Minibinder design against a VRR-NUC domain-containing protein

Target sequence: MNPIRIYDSGHRGECRKEYCEQIDSISWLEANYPERWPLIFHCPNEIKASAQHMQRRRKMGVRPGVADIIDFGRHRGAFELKVADSKQASVSRHQMDFLLATAESGGFAAICYGFDQFKLAYADYLAWVAEQEAKAGLG

Starting binder sequence: GSRLERRDGRTYLILRVSADDDDGDDDDDSELFRIAFERNRFILRQILRFLASRDDDEDRLLAEIRAGDDVFFIYRESGNEFLLVYELRQ

A model of the two together, with the target as the first chain:
């Protein structure tokens, strides 16, 4: 069972919108990790739609709290991305439950306050993946 | 109060904290720990409250927090009581 990991620069004050942090994180992954990119994705959890469309989406398996960036590669990772100032951000119960379930099931789960912190988290994730590969490859 | 433990060449400050308590320490704590705790009090309290809402009875590493140069580890001791472990640099 793995811990939840939190990455927070301690920044306070003006923040970019959360989607800016998301776009930068995704663009950086595509540019720098092409070998992992085919299994990296964002699952849109909240889409404004009519009640009928929202019900169909739930029946198809859309659910609240799925982390913002998923690496579905070997030794999966889930990354919740927030604005840089953690005092201006909140992690919902659904988001925390997903991250805890990821960690409890053996995945890497992180909360990242800003793109700069996501980069640190992803580097730690890859180091962790290498450790898991070494253990599994020898087994 | 706090106590020191040395493991694998690194030194850790260990403090028992409650998820419900606004004050993470008393007068006997290391000044360095107090400063690091106050610097990160908001995120530490948020995480401790989330962990306390879970029905978990195992003494294992629950969270690792990297906040600038500060590194904390959180273990559950019992119920709403946790061990907050602060890694001293160097």
């Amino acid at each position: 069972m793995n811990p939840i990991r939190i990455y927070d620069s301690g920044h306070r004050g003006e923040c970019r919108k959360e989607y800016c942090e998301q776009i930068d994180s995704i663009s950086w992954l595509e540019a720098n990790y092409p070998e992992r990119w085919p299994l990296i994705f964002h699952c849109p959890n909240e889409i404004k739609a009519s009640a009928q469309h929202m019900q169909r989406r739930r029946k198809m398996g859309v659910r609240p709290g799925v982390a913002d960036i998923i690496d579905f590669g070997r030794h999966r990772g889930a990354f919740e991305l927030k604005v840089a100032d953690s005092k201006q951000a909140s992690v919902s119960r659904h988001q925390m439950d997903f991250l805890l379930a990821t960690a409890e099931s053996g995945g890497f789960a992180a909360i990242c306050y800003g793109f700069d912190q996501f980069k640190l988290a992803y580097a730690d994730y890859l180091a962790w993946v290498a450790e898991q590969e070494a253990k599994a490859g020898l087994g | 109060g706090s106590r020191l433990e040395r493991r694998d060449g690194r030194t850790y400050l260990i403090l028992r904290v409650s998820a419900d308590d606004d004050d993470g320490d008393d007068d006997d704590d290391s000044e360095l720990f107090r400063i690091a705790f106050e610097r990160n009090r908001f995120i530490l309290r948020q995480i401790l409250r989330f962990l306390a809402s879970r029905d978990d009875d195992e003494d294992r590493l629950l969270a690792e927090i990297r906040a600038g140069d500060d590194v904390f580890f959180i273990y559950r001791e019992s119920g709403n009581e946790f061990l907050l472990v602060y890694e001293l640099r160097q």

All structures and binding effects described here are computed, and none is measured.

Round 1. Provided p.Phe50Ser and p.Glu64His are both present, the binder's predicted grip stays about level with that of the parent (the best design so far, here the starting one). In binder helix 1, Ser50 touches target Met96 as Phe50 does. In binder strand 3, His64 keeps the backbone hydrogen bond to target Ile4 and meets Pro3, but gives up the bond to Ile6 and the salt bridge to Arg5. Neither original side chain seems essential, though the effects could offset each other. The parent stays.

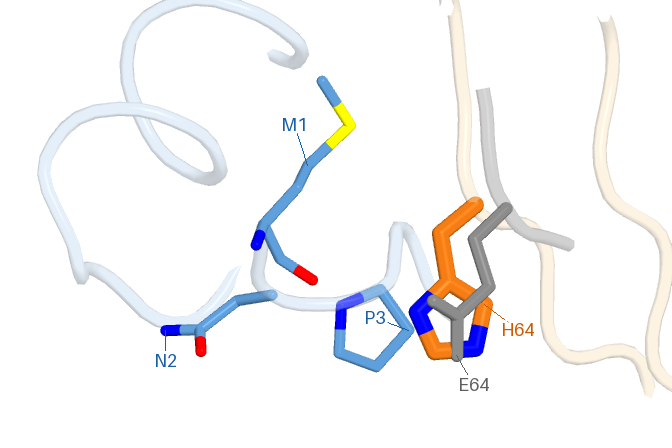
p.Glu64His near target Met1, Asn2 and Pro3, with the old binder laid onto the new pose, the old side chain gray, the new one orange and target residues blue. Dashes in these pictures mark polar contacts in a single prediction; the discussion ignores those that don't recur across predictions.

Round 2. Curator note — with p.Phe42His and p.Leu61Pro in place, the binder is predicted to bind much worse. In helix 1, Phe42 rests against target Ser86 and Lys87, while His42 retains only Lys87. Binder loop residue 61 all but loses target Pro3. Proline restricts the backbone and might disturb the entry into strand 3, but the two changes are not separated. Both are dropped.

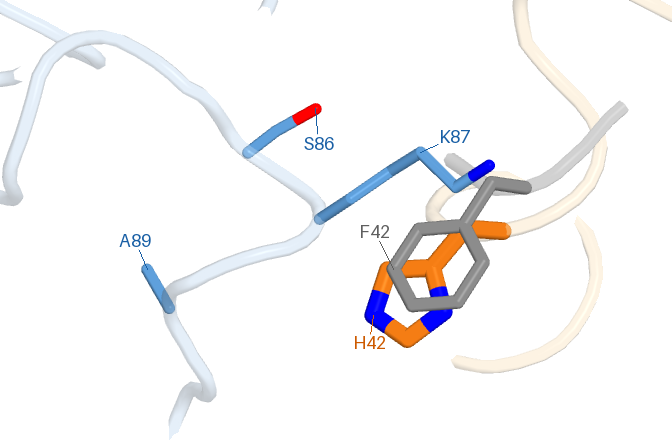
p.Phe42His beside target Ser86, Lys87 and Ala89.

Round 3. The variant with p.Ile47Phe and p.Ile65Asn is expected to bind far worse, and it cannot be placed reliably on the target. In the parent, these isoleucines converge on target Ile6 from helix 1 and strand 3. A bulky ring could crowd that hydrophobic cluster, and a polar amide could weaken it. Neither change is kept.

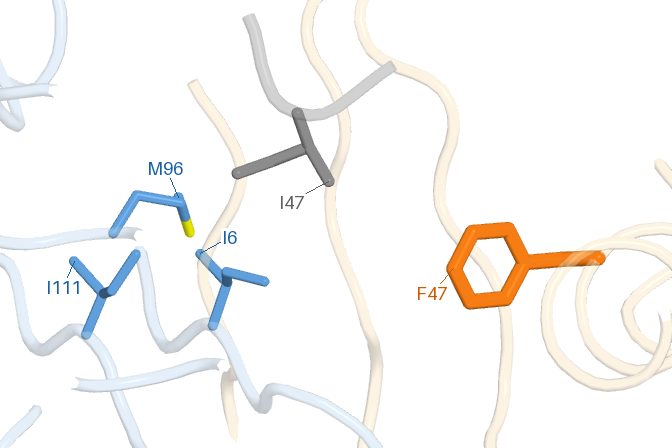
p.Ile47Phe near target Ile6, Met96 and Ile111, with the variant laid onto the earlier design's pose.

Round 4. Given p.Glu64Asp, the model expects greatly diminished binding. The shorter acid keeps the backbone hydrogen bonds to target Ile4 and Ile6 and touches Arg5, but forms no salt bridge. That loss is an incomplete explanation, since His64 also lacks the bridge in round 1. Aspartate's poor fit to β-strands may matter more. Glu64 stays.

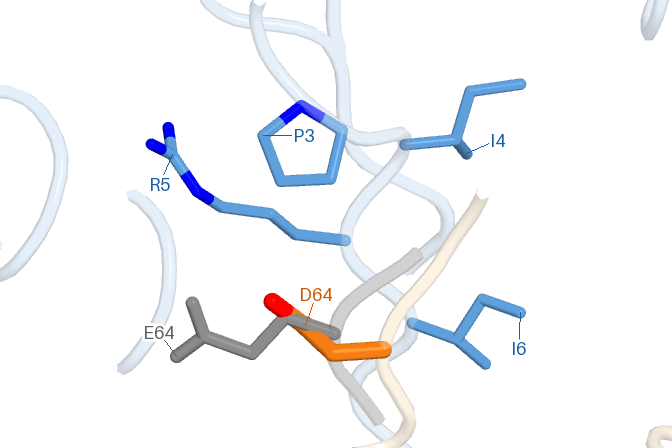
p.Glu64Asp opposite target Pro3, Ile4, Arg5 and Ile6.

Round 5. Modelling p.Phe42Arg with p.Ala67Gly suggests much poorer binding. Arg42 only grazes target Ser86, Lys87 and Ala89, and brings a positive charge near the lysine. In strand 3, Gly67 skims target Asp8 just as alanine does, but may make the strand more flexible. New hydrogen bonds from binder Arg39 to target Arg12 and binder Gln46 to target Val91, also seen in rounds 2 and 4, do not compensate. The parent stands.

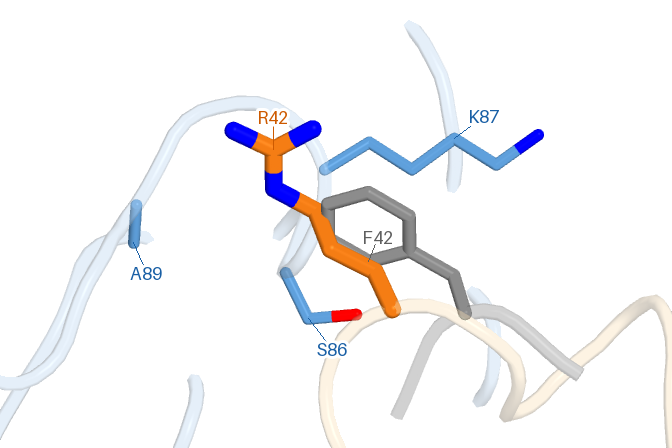
p.Phe42Arg beside target Ser86, Lys87 and Ala89.

Round 6. Following p.Phe42Tyr and p.Glu64Arg, predicted binding is reduced. Tyr42 stays against target Lys87 but leaves Ser86. Arg64 preserves the backbone bonds to target Ile4 and Ile6 and finds a salt bridge with Asp124, yet now sits close to the like charge of Arg5. Repulsion there is a possible cost, though the tyrosine may contribute. Both changes are discarded.

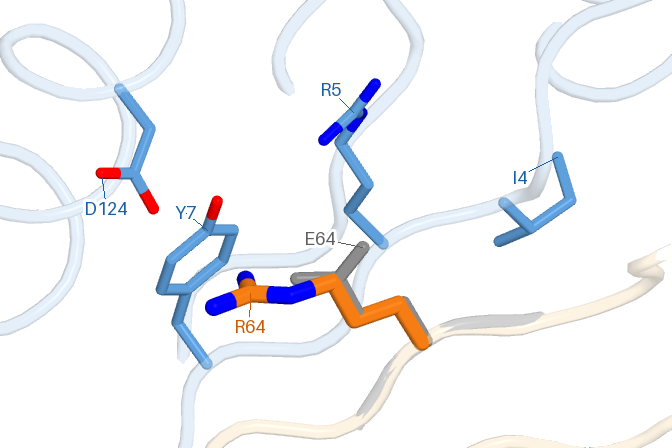
p.Glu64Arg among target Ile4, Arg5, Tyr7 and Asp124.

Round 7. Provided p.Ile43Thr is present, the binder's hold is predicted to loosen sharply. From helix 1, Ile43 covers target Ile6 and Tyr113. Threonine keeps Ile6 and hydrogen-bonds to target Asp8 and Ser86, but loses Tyr113. Nonpolar coverage here appears to be worth more than polar bonds, which largely replace bonds to water. The parent keeps Ile43.

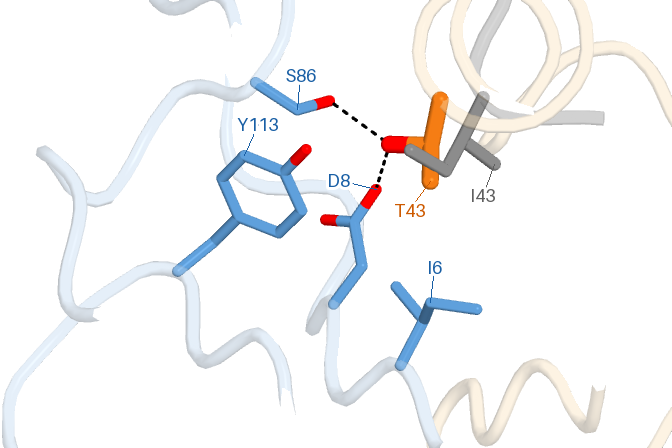
p.Ile43Thr among target Ile6, Asp8, Ser86 and Tyr113.

Round 8. Curator note — with p.Arg54Lys and p.Leu62Glu in place, computed binding is far weaker, and no dependable complex emerges. In the parent, loop residue Arg54 lies against target Leu100 and forms salt bridges with Asp97 and Glu104, while Leu62 in strand 3 pairs its backbone with target Ile4. Lysine keeps the charge but has less reach, and glutamate puts a charge beside a nonpolar part of the target. Either could be responsible, and neither is retained.

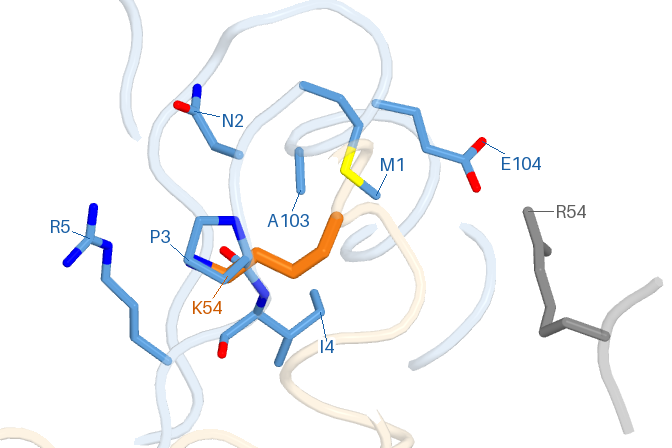
p.Arg54Lys near target Met1 to Arg5, Ala103 and Glu104, with the variant laid onto the earlier design's pose.

Round 9. The p.Arg39Lys variant is predicted to bind about as well as the parent. Both side chains make only glancing contact with target Arg12 from helix 1. Exchanging one long positive residue for another at the rim of the site apparently matters little. The parent is unchanged.

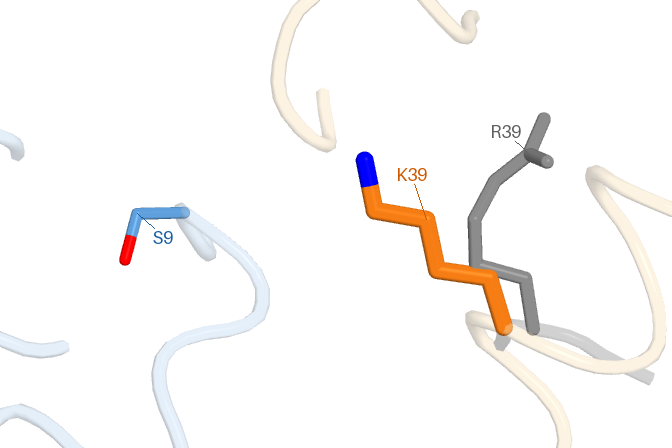
p.Arg39Lys near target Ser9.

Round 10. Given p.Leu51Lys and p.Leu62Phe, the model expects far weaker binding and settles on no convincing arrangement. Leu51, in helix 1, has no consistent target contact in the parent, and Leu62 bonds to target Ile4 through its backbone. A charge at 51 or a ring at 62 might upset the fit between the binder's helix and strand, but the contacts do not show the cause. Both leucines stay.

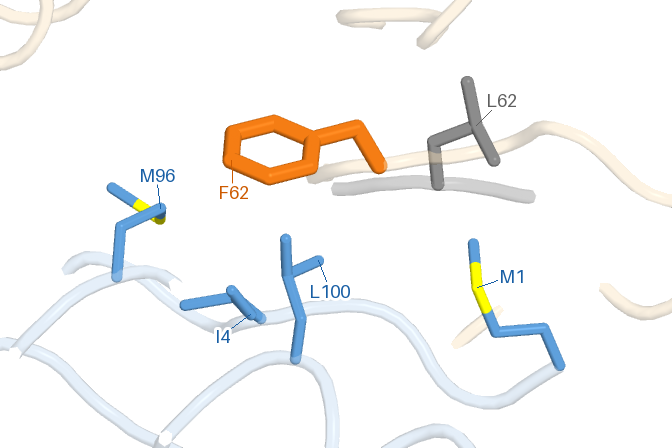
p.Leu62Phe near target Met1, Ile4, Met96 and Leu100.

Round 11. Modelling p.Phe50Leu suggests better binding. Where Phe50 meets only target Met96, Leu50 nestles among Val91, Arg93 and Met96. Binder Gln46 gains a hydrogen bond to the backbone of target Val91, while binder Arg66 loses its salt bridge to target Asp124. Leucine probably fits this patch more closely than a flat ring or the small serine of round 1, each of which reaches Met96 alone. This variant becomes the parent.

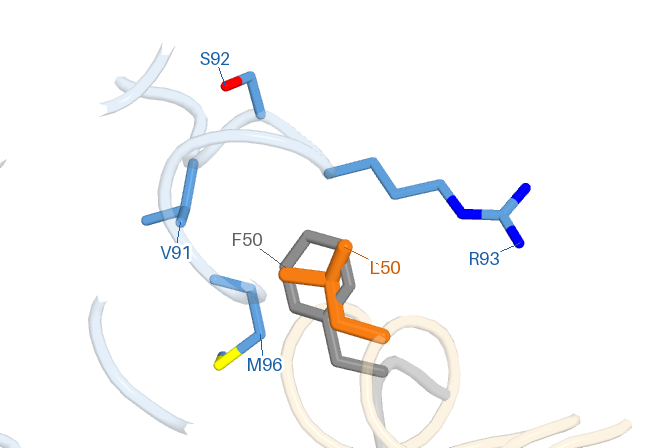
p.Phe50Leu against target Val91, Ser92, Arg93 and Met96.

Round 12. Following p.Ile65Asn, predicted binding is greatly reduced, with no trustworthy placement of the binder. Ile65 lies against target Ile6 and has the branched, nonpolar side chain that suits a strand. Asparagine offers neither property. This change alone could account for round 3, which leaves the effect of Phe47 unknown. Ile65 is retained.

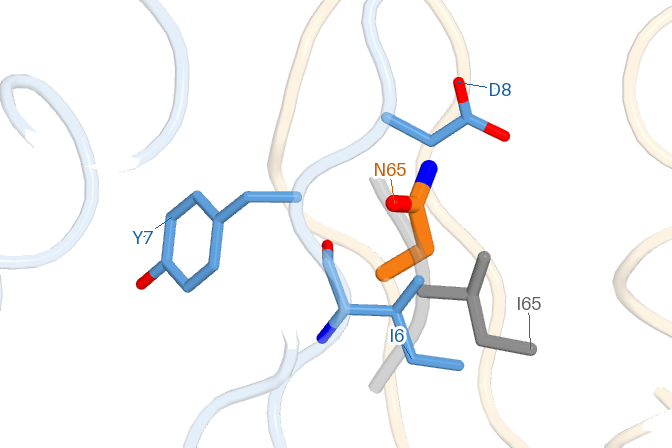
p.Ile65Asn opposite target Ile6, Tyr7 and Asp8.

Round 13. Provided p.Ala63Gln is present, the binder's modelled hold loosens severely, and its position on the target becomes uncertain. Ala63, in strand 3, only brushes target Pro3, Ile4 and Ile6. Light contact need not mean a position is free to vary, as a longer, polar side chain probably fits poorly in these nonpolar surroundings. The change is rejected.

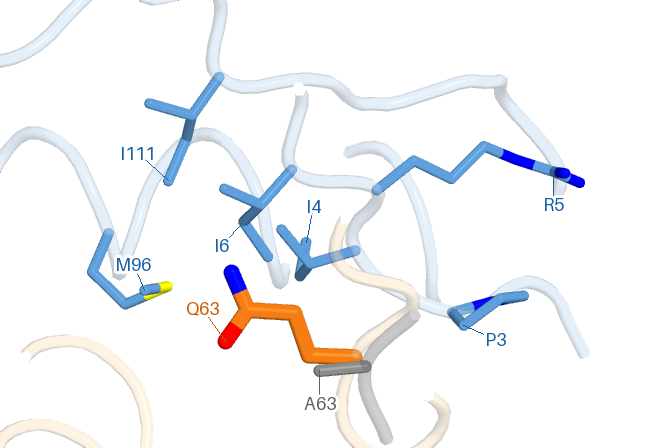
p.Ala63Gln near target Pro3 to Ile6, Met96 and Ile111, with the variant laid onto the earlier design's pose.

Round 14. Curator note — with p.Ile43Leu and p.Ile47Met in place, the binder is predicted to bind better. Leu43 keeps the parent's contacts with target Ile6, Asp8 and Tyr113. Met47 holds on to target Ile6 and extends to Ile111, and binder Arg49 and Leu50 gain backbone hydrogen bonds with target Arg93. Both new side chains remain hydrophobic and suit a helix better than isoleucine, so they may seat helix 1 more snugly. Their separate shares are unknown, and both pass into the new parent.

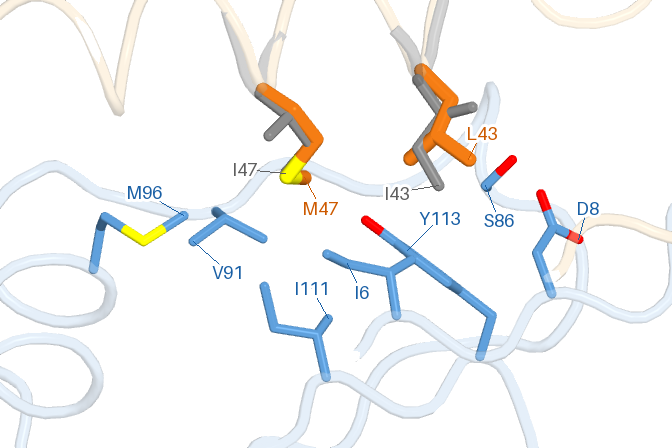
p.Ile43Leu and p.Ile47Met among target Ile6, Asp8, Ser86, Val91, Met96, Ile111 and Tyr113.

Round 15. The variant combining p.Leu43Thr, p.Leu51Lys, p.Arg54Tyr and p.Ala67Thr is expected to bind far worse, and yields no reliable complex. In the parent, Leu43 covers target Ile6, Asp8 and Tyr113, Ala67 rests on Asp8, and Leu51 and Arg54 just reach Leu100. Thr43 is a likely contributor given round 7, but the other changes cannot be judged individually. None is carried forward.

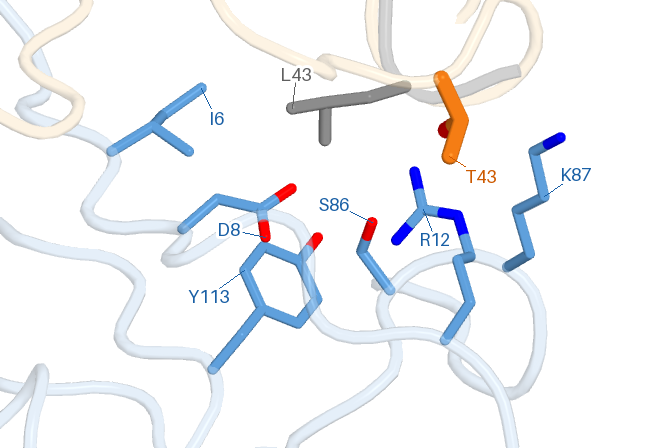
p.Leu43Thr near target Ile6, Asp8, Arg12, Ser86, Lys87 and Tyr113.

Round 16. Given p.Asn40Ser and p.Arg66Gly, the model expects much diminished binding. Ser40, in helix 1, gives up only a faint contact with target Arg12. In strand 3, Arg66 lies along target Tyr7 and forms backbone hydrogen bonds with Ile6 and Asp8, whereas Gly66 merely skims Ile6. The bond from binder Arg49 to target Arg93 also disappears. Fraying of the paired strands around a flexible glycine is the likelier cause, though it is not tested alone. The parent stays.

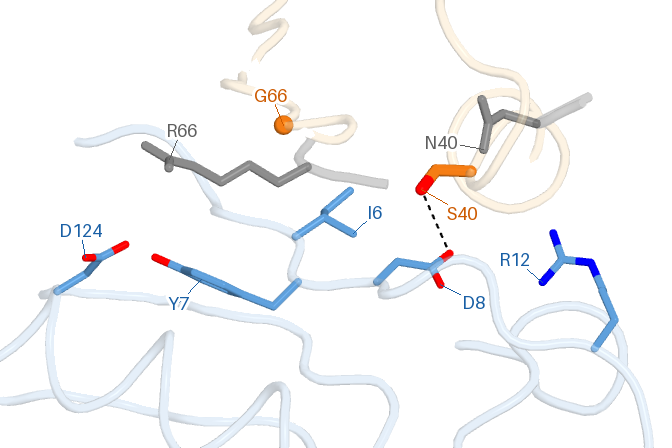
p.Arg66Gly and p.Asn40Ser near target Ile6, Tyr7, Asp8, Arg12 and Asp124.

Round 17. Modelling p.Leu43His with p.Ala63Phe suggests far poorer binding. His43 leaves target Ile6, Asp8 and Tyr113 and only grazes Ser86 and Ala89. Phe63 presses against target Ile4, Ile6 and Met96, and binder Met47 and Leu51 also reach Met96. However, binder Phe42 loses target Lys87, Leu50 loses Val91, and Arg49 loses its bond to Arg93. Helix 1 appears to shift, whether from the polar histidine, the wedging ring or both. The pair is dropped.

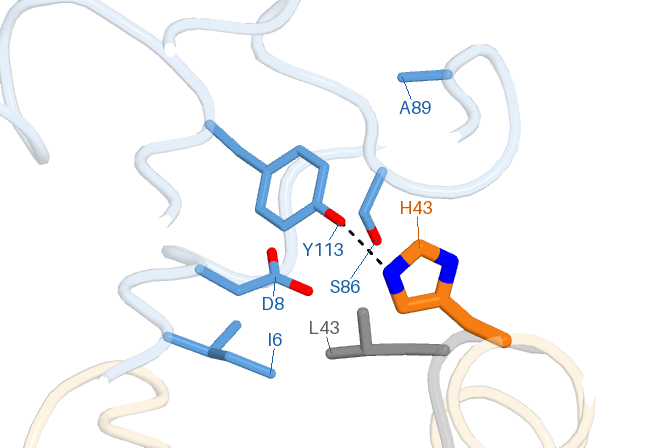
p.Leu43His near target Ile6, Asp8, Ser86, Ala89 and Tyr113.

Round 18. Following p.Leu15Asn, p.Phe42His, p.Ser53Gly and p.Arg76Gln, predicted binding is enhanced. Binder positions 15 in strand 2 and 76 in strand 4 have no lasting target contact before or after. His42 keeps target Lys87 but not Ser86, loop residue 53 loses a hydrogen bond to target Arg93, and binder Leu51 settles onto target Leu100. These contacts do not clearly explain the gain, and no single change can be credited. His42 is tolerated in this setting, which points toward Pro61 as the problem in round 2. All four changes are kept.

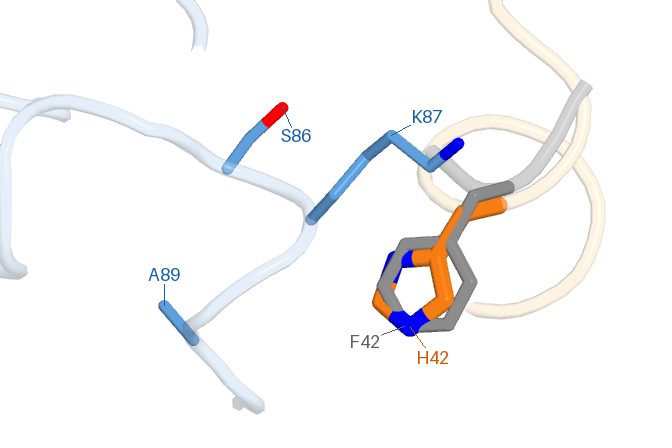
p.Phe42His beside target Ser86, Lys87 and Ala89.

The round 18 design is the best overall, with a confidently modelled interface and far better predicted binding than the start. It carries p.Leu15Asn, p.Phe42His, p.Ile43Leu, p.Ile47Met, p.Phe50Leu, p.Ser53Gly and p.Arg76Gln.

Final binder sequence: GSRLERRDGRTYLINRVSADDDDGDDDDDSELFRIAFERNRHLLRQMLRLLAGRDDDEDRLLAEIRAGDDVFFIYQESGNEFLLVYELRQ

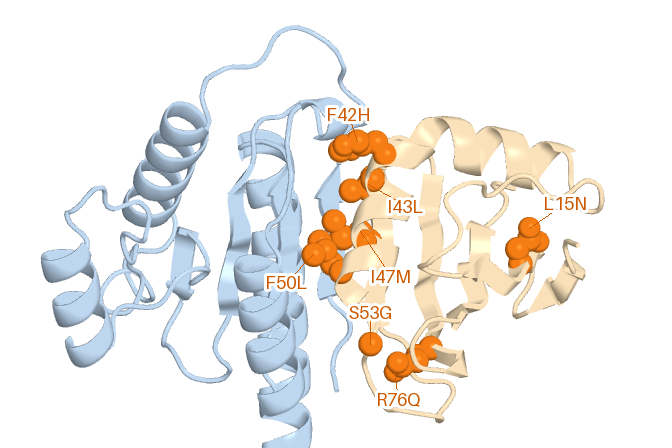
The whole final complex, with the target pale blue, the binder pale orange and the side chains that differ from the start as orange spheres.

The predictions favor a binder that pairs a strand with target Ile4 to Asp8 and lays a hydrophobic helix face alongside it. Binder Leu62, Glu64, Arg66 and Gly68 supply the backbone hydrogen bonds. Between them, the favored side chains are a small alanine at 63 and a nonpolar isoleucine at 65, against target Ile6. Position 64 seems to need strand compatibility more than a salt bridge, which the final design lacks there.

On the helix, the predictions favor aliphatic or flexible nonpolar side chains: Leu43 on target Ile6 and Tyr113, Met47 on Ile6 and Ile111, Leu50 among Val91, Arg93 and Met96, and Leu51 on Leu100. Polar contacts border this core, with binder Gln46 bonding to the backbone of target Val91, and binder Arg54 and Arg60 pairing with target Glu104. At the rim, binder position 39 accepts lysine and position 42 can accept histidine.

The clearest things to avoid are Thr43, Gln63, Asp64 and Asn65 in the binder, each predicted to be very costly alone. Lys51, Pro61, Gly66 and replacements of Leu62 are also suspect, though each is tried only alongside other changes. Extra hydrogen bonds do not appear to make up for a disturbed strand or lost hydrophobic cover around target Ile6.